Reshaping a nanobody against a ribonuclease P protein

The starting design is a nanobody whose three CDR loops all rest on the ribonuclease P protein component from Candidatus Falkowbacteria.

Target sequence: MFAKQRSLVKQKDFEKIFKQGRAYYTKLLGVKILTNQSNFNRFGIIVGAKVSKKATERNRLKRQLRQAVWELDKKLKPGFDLAVMALPGFLNQTYANVKSELEKIFKGLKIFK

Starting nanobody: QVQLVESGGGLVQAGDSLTLSCAASGRTSDVFAYGWFRQHPGKEREFVASIMVEIDLTYYADSVKGRFTISRDDVKNMVYLQMNSLKPEDTAVYYCAAGKYPFSLGNAESYDYWGQGTQVTVSS

Computed backbone of the complex, before any changes:
């Protein structure tokens, strides 16, 4: 279940992350984070046309990413806004690979509890 | 490799408008962000504006916000900087830049490719 308060929707929230946050990239995903003033994490999921020209594919990949992020959130330090962007290499990855890649990124960002 | 060529610079009077263009060529599919920077004589390059390709997110330096607009034409691989209400302090060499990673906003070190620059001179 995706709680509305747990998602980034406003443009200015993304702007703050992009201006001030710190990032970690792989060939498949980029994640940028910024501390927030709450006791929970918020996530913004971005899958653009560089990944797939097909809207149905982008929506499927967004759903896959969102689920993987939510499963991992339980293990993360609270209080971050996170922008998660799929890169062109992301297409055709299994759910297990997506989750493993996110774990690598979150370890690199040092935000596991 | 991405190549960037700026054009549209020149001499104008304070209050005038000017449009800079940046033609991008090469592996532009690798670019996630374009930016405009400027360099005053004897100073380091400073950020002016940026646009993120995937979501068209724009960001502006405070000194130009409300006066300058960055935009892009994906079909032509062009990036534009519309400069309105120009002031003498806008006088600088303007550089187009491109970044191959997402979130390349505001920080010159995040941009991987740079143009040669185009001079803008605003007389009082």
């Amino acid at each position: 279940m995706f709680a509305k308060q747990r998602s980034l929707v406003k443009q200015k929230d993304f702007e703050k992350i992009f201006k001030q946050g710190r990032a970690y990239y792989t060939k498949l995903l980029g994640v940028k984070i910024l501390t927030n003033q709450s006791n929970f994490n918020r996530f913004g999921i971005i899958v653009g046309a560089k990944v797939s020209k097909k809207a149905t594919e982008r929506n499927r990949l967004k759903r896959q990413l969102r689920q993987a992020v939510w499963e991992l959130d339980k293990k993360l330090k609270p209080g971050f806004d996170l922008a998660v962007m799929a890169l062109p290499g992301f297409l055709n990855q299994t759910y297990a690979n997506v989750k493993s890649e996110l774990e690598k990124i979150f370890k690199g960002l040092k935000i596991f509890k | 490799q991405v190549q960037l060529v700026e054009s549209g610079g020149g001499l104008v009077q304070a209050g005038d408008s000017l449009t800079l263009s940046c033609a991008a060529s090469g592996r532009t599919s690798d670019v996630f962000a374009y930016g405009w920077f400027r360099q005053h004589p004897g100073k380091e390059r400073e950020f002016v504006a940026s646009i993120m390709v995937e979501i068209d997110l724009t960001y502006y330096a405070d000194s130009v916000k409300g006066r300058f607009t960055i935009s892009r034409d994906d079909v032509k691989n062009m990036v534009y900087l519309q400069m309105n209400s120009l002031k003498p302090e806008d006088t600088a060499v303007y550089y187009c830049a491109a970044g191959k990673y997402p979130f390349s906003l505001g920080n010159a070190e995040s941009y991987d490719y740079w143009g040669q620059g185009t001079q803008v001179t605003v007389s009082s």

Numbering is sequential along each chain. CDR1 meets the target around loop residue K50, CDR2 reaches from that loop to the helix bearing Q11, F18 and K19, and CDR3 lies across strand residues including Y25 and M85. Structures and binding outcomes here are all computed, never measured. Each trial mutates the incumbent, the best design so far, and is compared with it.

1. Suppose we drop the variant with F32Y in CDR1 and L105V in CDR3: would we miss a better binder? Prediction: yes, it binds better and becomes the incumbent. Y32 keeps phenylalanine's contacts with the target's K50, M85 and L87 but loses P88, while the smaller V105 still reaches target F18. Binder E54 gains a hydrogen bond to the target's G48 backbone, which may help, but neither mutation can be credited alone.

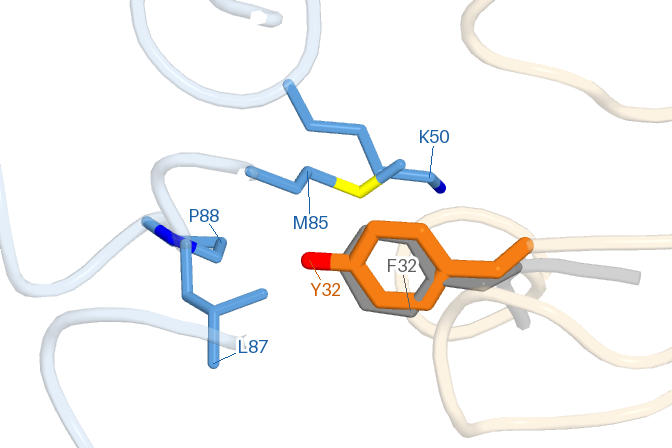
F32Y beside target K50, M85, L87 and P88, with the old side chain gray, the new one orange and target residues blue. In every panel, a dashed line is a polar contact in that particular model; the description keeps to bonds found in a majority of the models.

2. Should F103L, in CDR3, bind worse than the incumbent? Prediction: yes, worse, so F103 stays. Its ring lies against the target's F18, Y25, G30, V31, K32, A83 and M85, and with leucine there is no reliable model of the complex. A shorter, branched side chain probably fits this broad, largely nonpolar patch poorly.

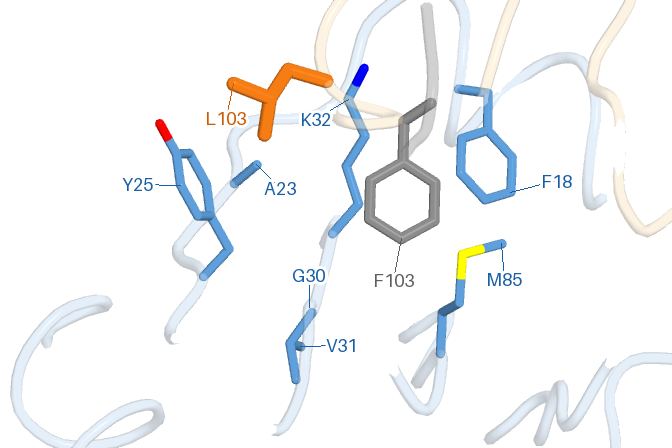
F103L with target F18, Y25, K32 and M85.

3. Does pairing D30S in CDR1 with P102Y in CDR3 cost us anything? Prediction: yes, a great deal of binding, and both are discarded. D30 only grazes the target's K50, whereas P102 nestles against target Y25, M85 and L87 and hydrogen-bonds to Y25 through its backbone. The variant cannot be placed with confidence. Replacing the compact, rigid proline is the likelier cause, though the pairing leaves that unproven.

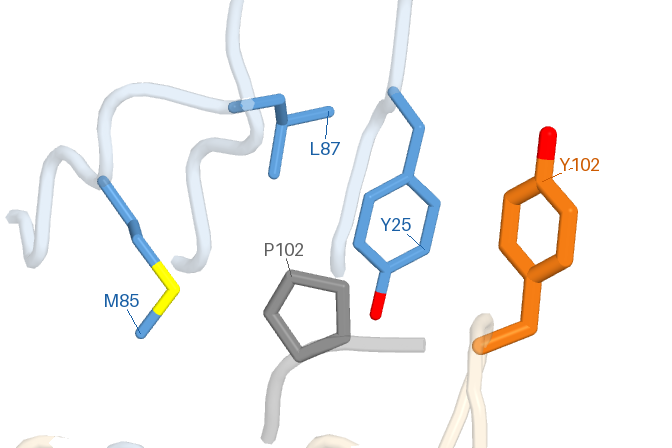
P102Y laid onto the earlier design's pose, with target Y25, M85 and L87.

4. Is P102M with F103R an upgrade? Prediction: no, a severe downgrade, and the incumbent stands. Both CDR3 residues that cover the target's Y25 and M85 are replaced, and no trustworthy binding arrangement emerges. Methionine may loosen the loop, and arginine would bring positive charge to a mostly nonpolar patch beside target K32.

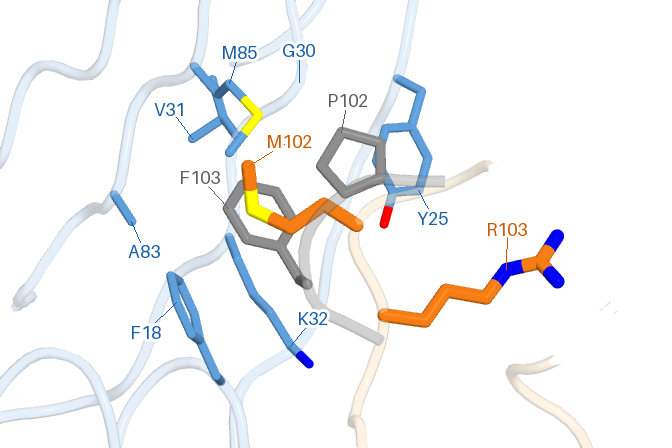
F103R and P102M laid onto the earlier design's pose, with target F18, Y25, K32 and M85.

5. If we leave out L57F, in CDR2, do we miss a better binder? Prediction: yes, it binds better, and we carry it forward. Phenylalanine touches the same target helix residues that leucine does in the incumbent: Q11, F14, E15 and F18. Its larger ring plausibly covers that partly aromatic surface more fully. The gain comes even though binder E54 loses its hydrogen bond to target G48.

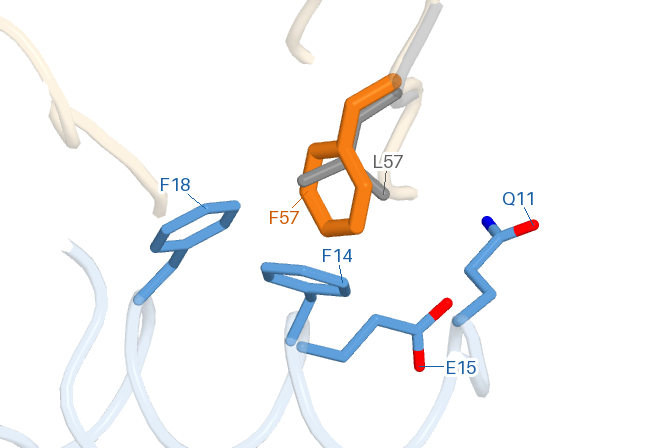
L57F with target Q11, F14, E15 and F18.

6. Should we expect weaker binding from Y101D with G106D, both in CDR3? Prediction: no, stronger, making this the new incumbent. D101 replaces ring contact with the target's Y25 by a hydrogen bond to it. Where glycine made no lasting contact, D106 forms a salt bridge with target K19. CDR2 also resettles: Y59 gains target F18 and Q11, including a hydrogen bond to the Q11 backbone, while I55 and F57 leave F18 and F57 leaves E15. Either aspartate, or this rearrangement, could explain the gain.

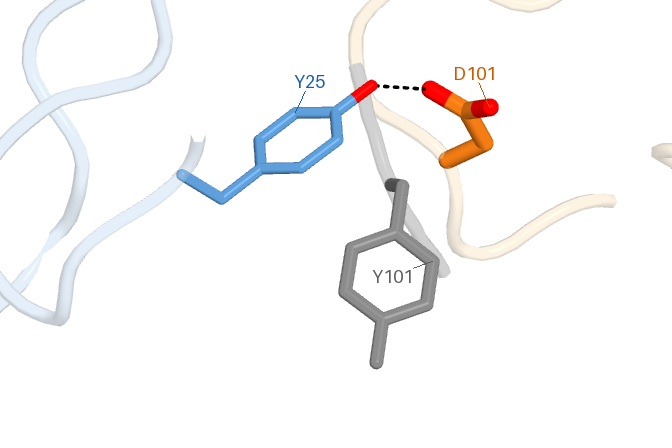
Y101D with target Y25.

7. Is there a price for Y59D in CDR2 together with F103W? Prediction: yes, binding falls sharply, so neither is kept. W103 retains the phenylalanine's contacts, adds target I46 and A83, and hydrogen-bonds to Y25. D59 gains a salt bridge with target K19, but surrenders tyrosine's hold on Q11 and F18 and sits near the like-charged E15. Those changes at position 59 may outweigh the new contacts, although tryptophan's bulk could also be at fault.

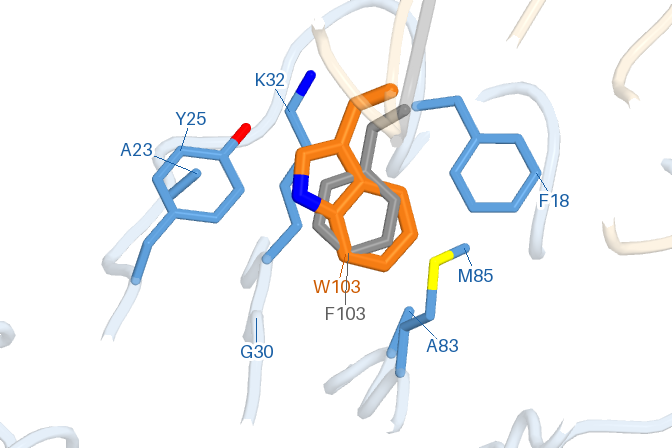
F103W with target F18, Y25, K32, A83 and M85.

8. Does E54L in CDR2 with D101R amount to an upgrade? Prediction: no, a steep downgrade, and we keep the incumbent. E54 lies against the target's G48, K50 and M85 and hydrogen-bonds to the A49 and K50 backbone, which a leucine side chain cannot do. Arginine reverses the charge of the residue bonded to target Y25. The modelled complex becomes unreliable, and either mutation could be responsible.

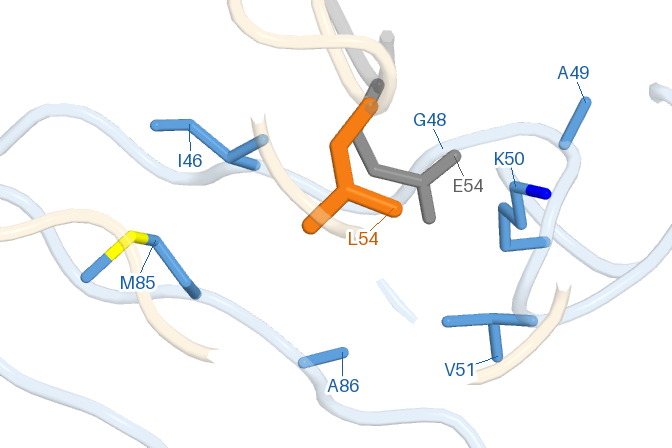
E54L with target G48, A49, K50 and M85.

9. Say we set aside T58R in CDR2 with D106Y: would we lose a better binder? Prediction: yes, it binds better and takes over as incumbent. R58 keeps threonine's backbone hydrogen bond to the target's Q11, with no new contact. Y106 gives up the salt bridge but lies against both target F18 and K19; binder F103 regains target A83, while V105 leaves K19. A ring may suit the neighbouring phenylalanine and lysine's hydrocarbon stem, though R58 could contribute too.

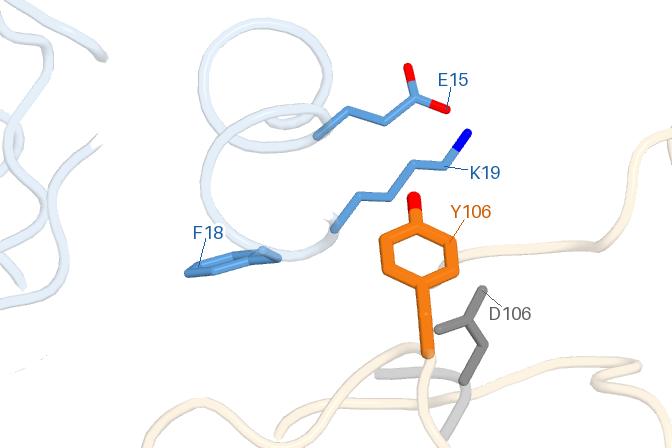
D106Y with target E15, F18 and K19.

10. Should F103M bind worse than the incumbent? Prediction: no, about the same, so F103 remains. Methionine reaches all the target residues that the ring does, and its backbone hydrogen-bonds to Y25 and K32. Binder D101 gains packing against Y25, while V105 loses target F18. Aromaticity therefore seems optional here: a long, flexible, nonpolar chain may adapt where leucine cannot.

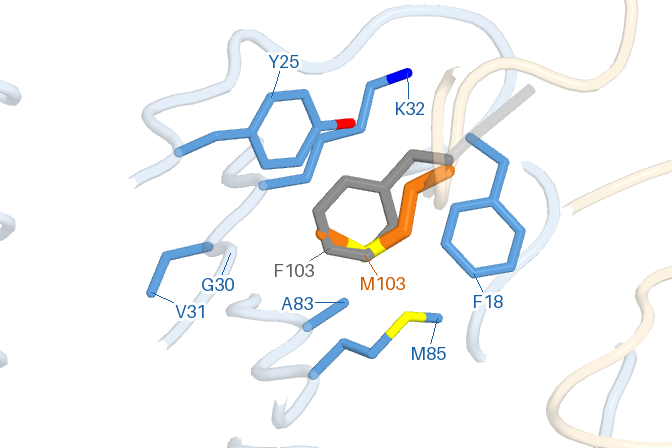
F103M with target F18, Y25, K32 and M85.

11. Does Y59L with Y106W cost us anything? Prediction: yes, binding weakens, and both tyrosines stay. L59 touches the target's E15 and K19 but loses F18 and Q11, including the hydrogen bond. W106 keeps target K19 and also loses F18. Binder F57 picks up E15 and F18, and E54 bonds to the target's A49 backbone, apparently without making up the difference.

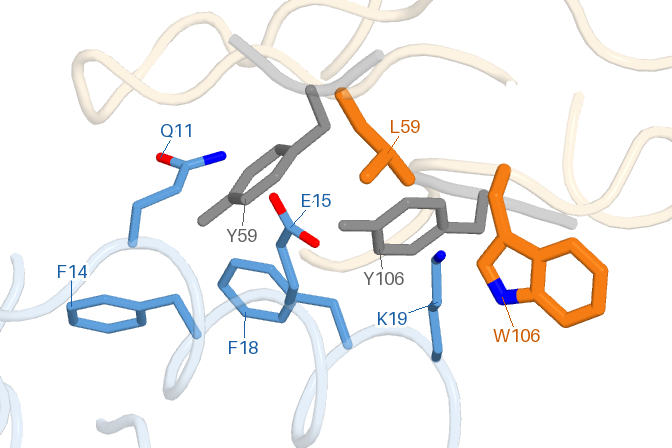
Y59L and Y106W with target Q11, E15, F18 and K19.

12. Is Y106K an upgrade? Prediction: no, a large downgrade, and it is rejected. Tyrosine covers the target's F18 and K19, whereas lysine finds no stable partner. Binder Y59 also loses target F18, and F103 loses A83. With only one mutation, the cause is this position; lost packing and repulsion from K19 are the likely reasons.

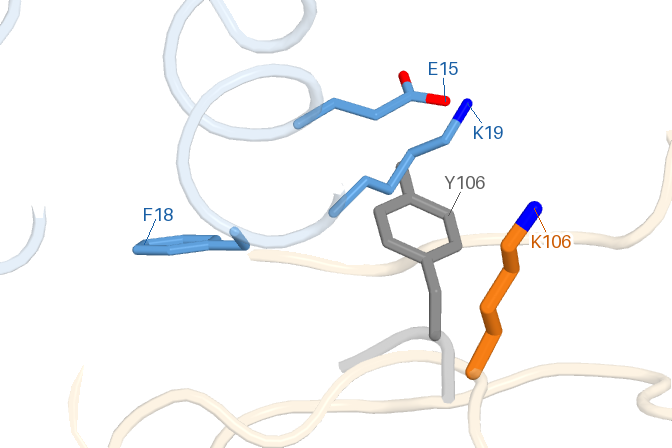
Y106K with target E15, F18 and K19.

13. Would dropping P102A with Y106W mean missing a better binder? Prediction: no, binding declines, so we drop it. This time W106 keeps the target's F18 and K19 and adds E15. Alanine, however, retains only target M85, losing proline's contacts with Y25 and L87. That thinner coverage is a plausible cause, though tryptophan's own effect is not isolated.

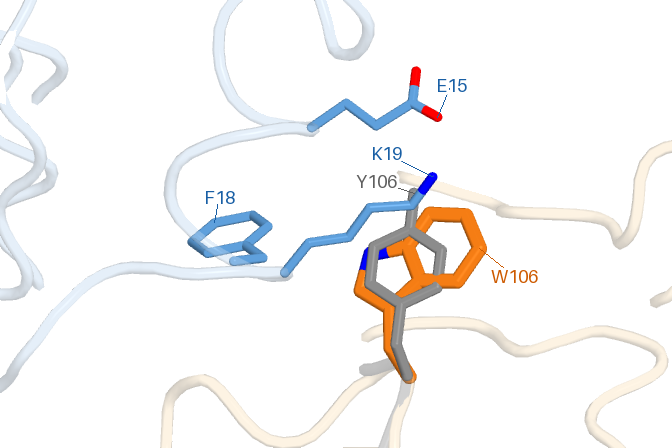
Y106W with target E15, F18 and K19.

14. Should Y59I with Y106E bind less well than the incumbent? Prediction: yes, less well, and neither goes forward. I59 touches only the target's E15, giving up Q11 and F18. E106 makes a salt bridge with target K19 but also leaves F18. Despite small gains elsewhere, such as binder I55 reaching target F14, the charge pair seems not to repay the loss of both rings.

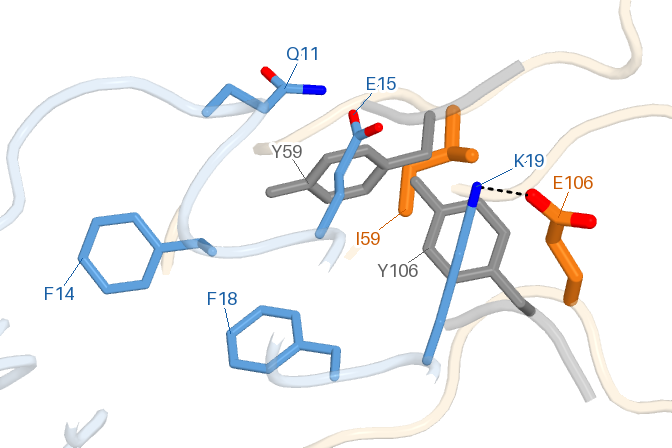
Y59I and Y106E with target Q11, E15, F18 and K19.

15. Do we pay for I55V in CDR2 with Y106N? Prediction: yes, binding is reduced, and the incumbent holds. Valine preserves isoleucine's contact with the target's I46. Asparagine keeps target K19 but not F18, and binder F103 slips off A83. The lost contacts point toward position 106, although the smaller valine may also matter.

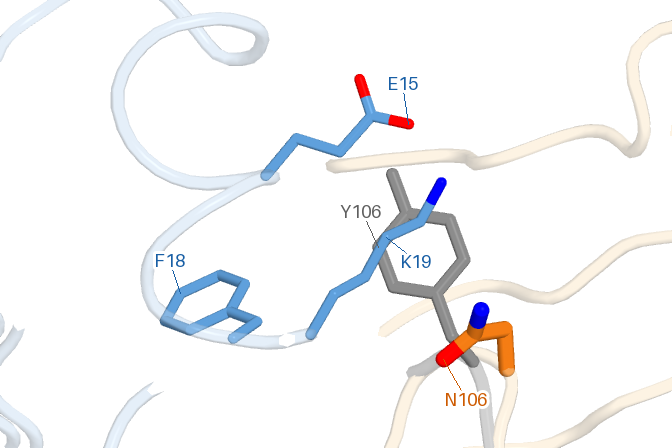
Y106N with target E15, F18 and K19.

16. Is Y59P an upgrade? Prediction: no, a downgrade, so Y59 stays. Proline makes no persistent target contact, forfeiting tyrosine's packing against Q11, E15 and F18 and its hydrogen bond to the Q11 backbone. Binder F57 takes up E15 and F18, while V105 leaves F18. Tyrosine's reach and hydrogen bonding probably matter, though proline may also distort the backbone.

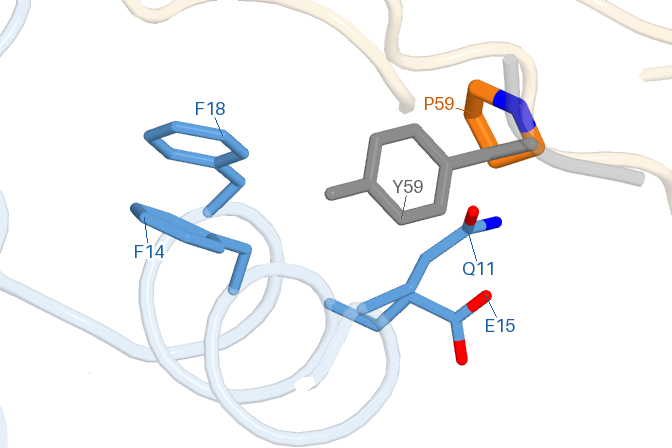
Y59P with target Q11, F14, E15 and F18.

17. If we discard F57I, do we pass up a better binder? Prediction: no, it binds far worse, and F57 stays. Isoleucine keeps the target's Q11 and F14 but loses K10. Binder Y59 loses both its packing and its hydrogen bond with Q11, and P102 loses target L87. The ring at 57 therefore seems to help seat other parts of the interface.

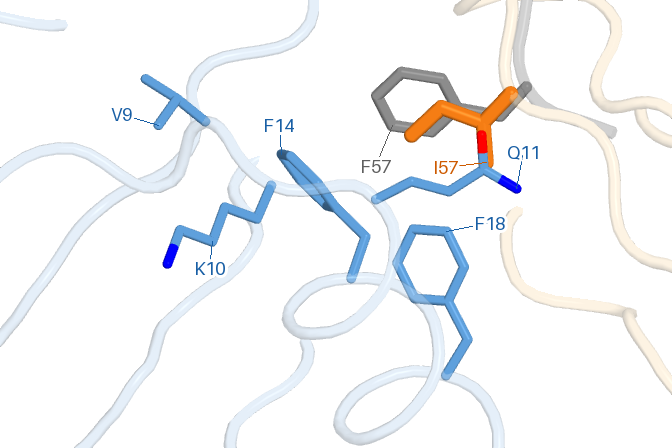
F57I with target K10, Q11 and F14.

The best design is the one from trial 9, carrying F32Y, L57F, T58R, Y101D, L105V and G106Y relative to the start. It is predicted to bind far better than the starting nanobody, with a confidently modelled interface.

Final nanobody: QVQLVESGGGLVQAGDSLTLSCAASGRTSDVYAYGWFRQHPGKEREFVASIMVEIDFRYYADSVKGRFTISRDDVKNMVYLQMNSLKPEDTAVYYCAAGKDPFSVYNAESYDYWGQGTQVTVSS

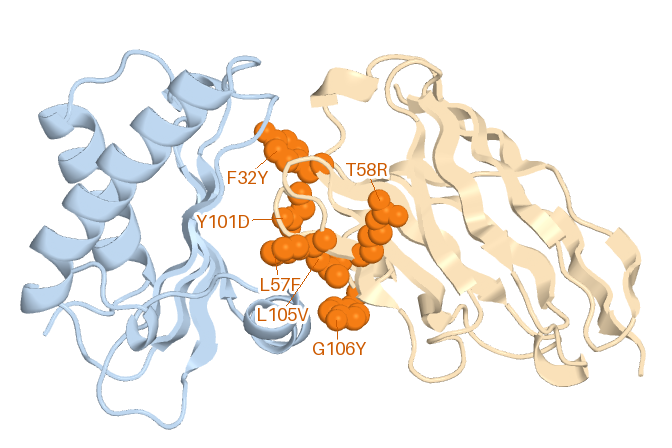
The final complex, target pale blue and binder pale orange, with side chains that differ from the start as orange spheres.

What does this target want from a binder? The predictions favor aromatic coverage of its helix: phenylalanine at binder position 57 against Q11 and F14, tyrosine at 59 bonding to the Q11 backbone, and tyrosine at 106 across F18 and K19. On the strand surface around target Y25 and M85, they favor proline at 102 and phenylalanine or methionine at 103. The best design also has polar anchors, E54 at the target's K50 loop and D101 at Y25, with Y32 against K50, M85 and L87, though these positions are only tested in pairs.

The predictions argue against lysine at 106, leucine at 103, isoleucine at 57 and proline at 59, each unfavorable alone. Every variant that replaces P102 or Y59 fares worse in the models, and a salt bridge to target K19 does not appear to compensate for lost aromatic packing.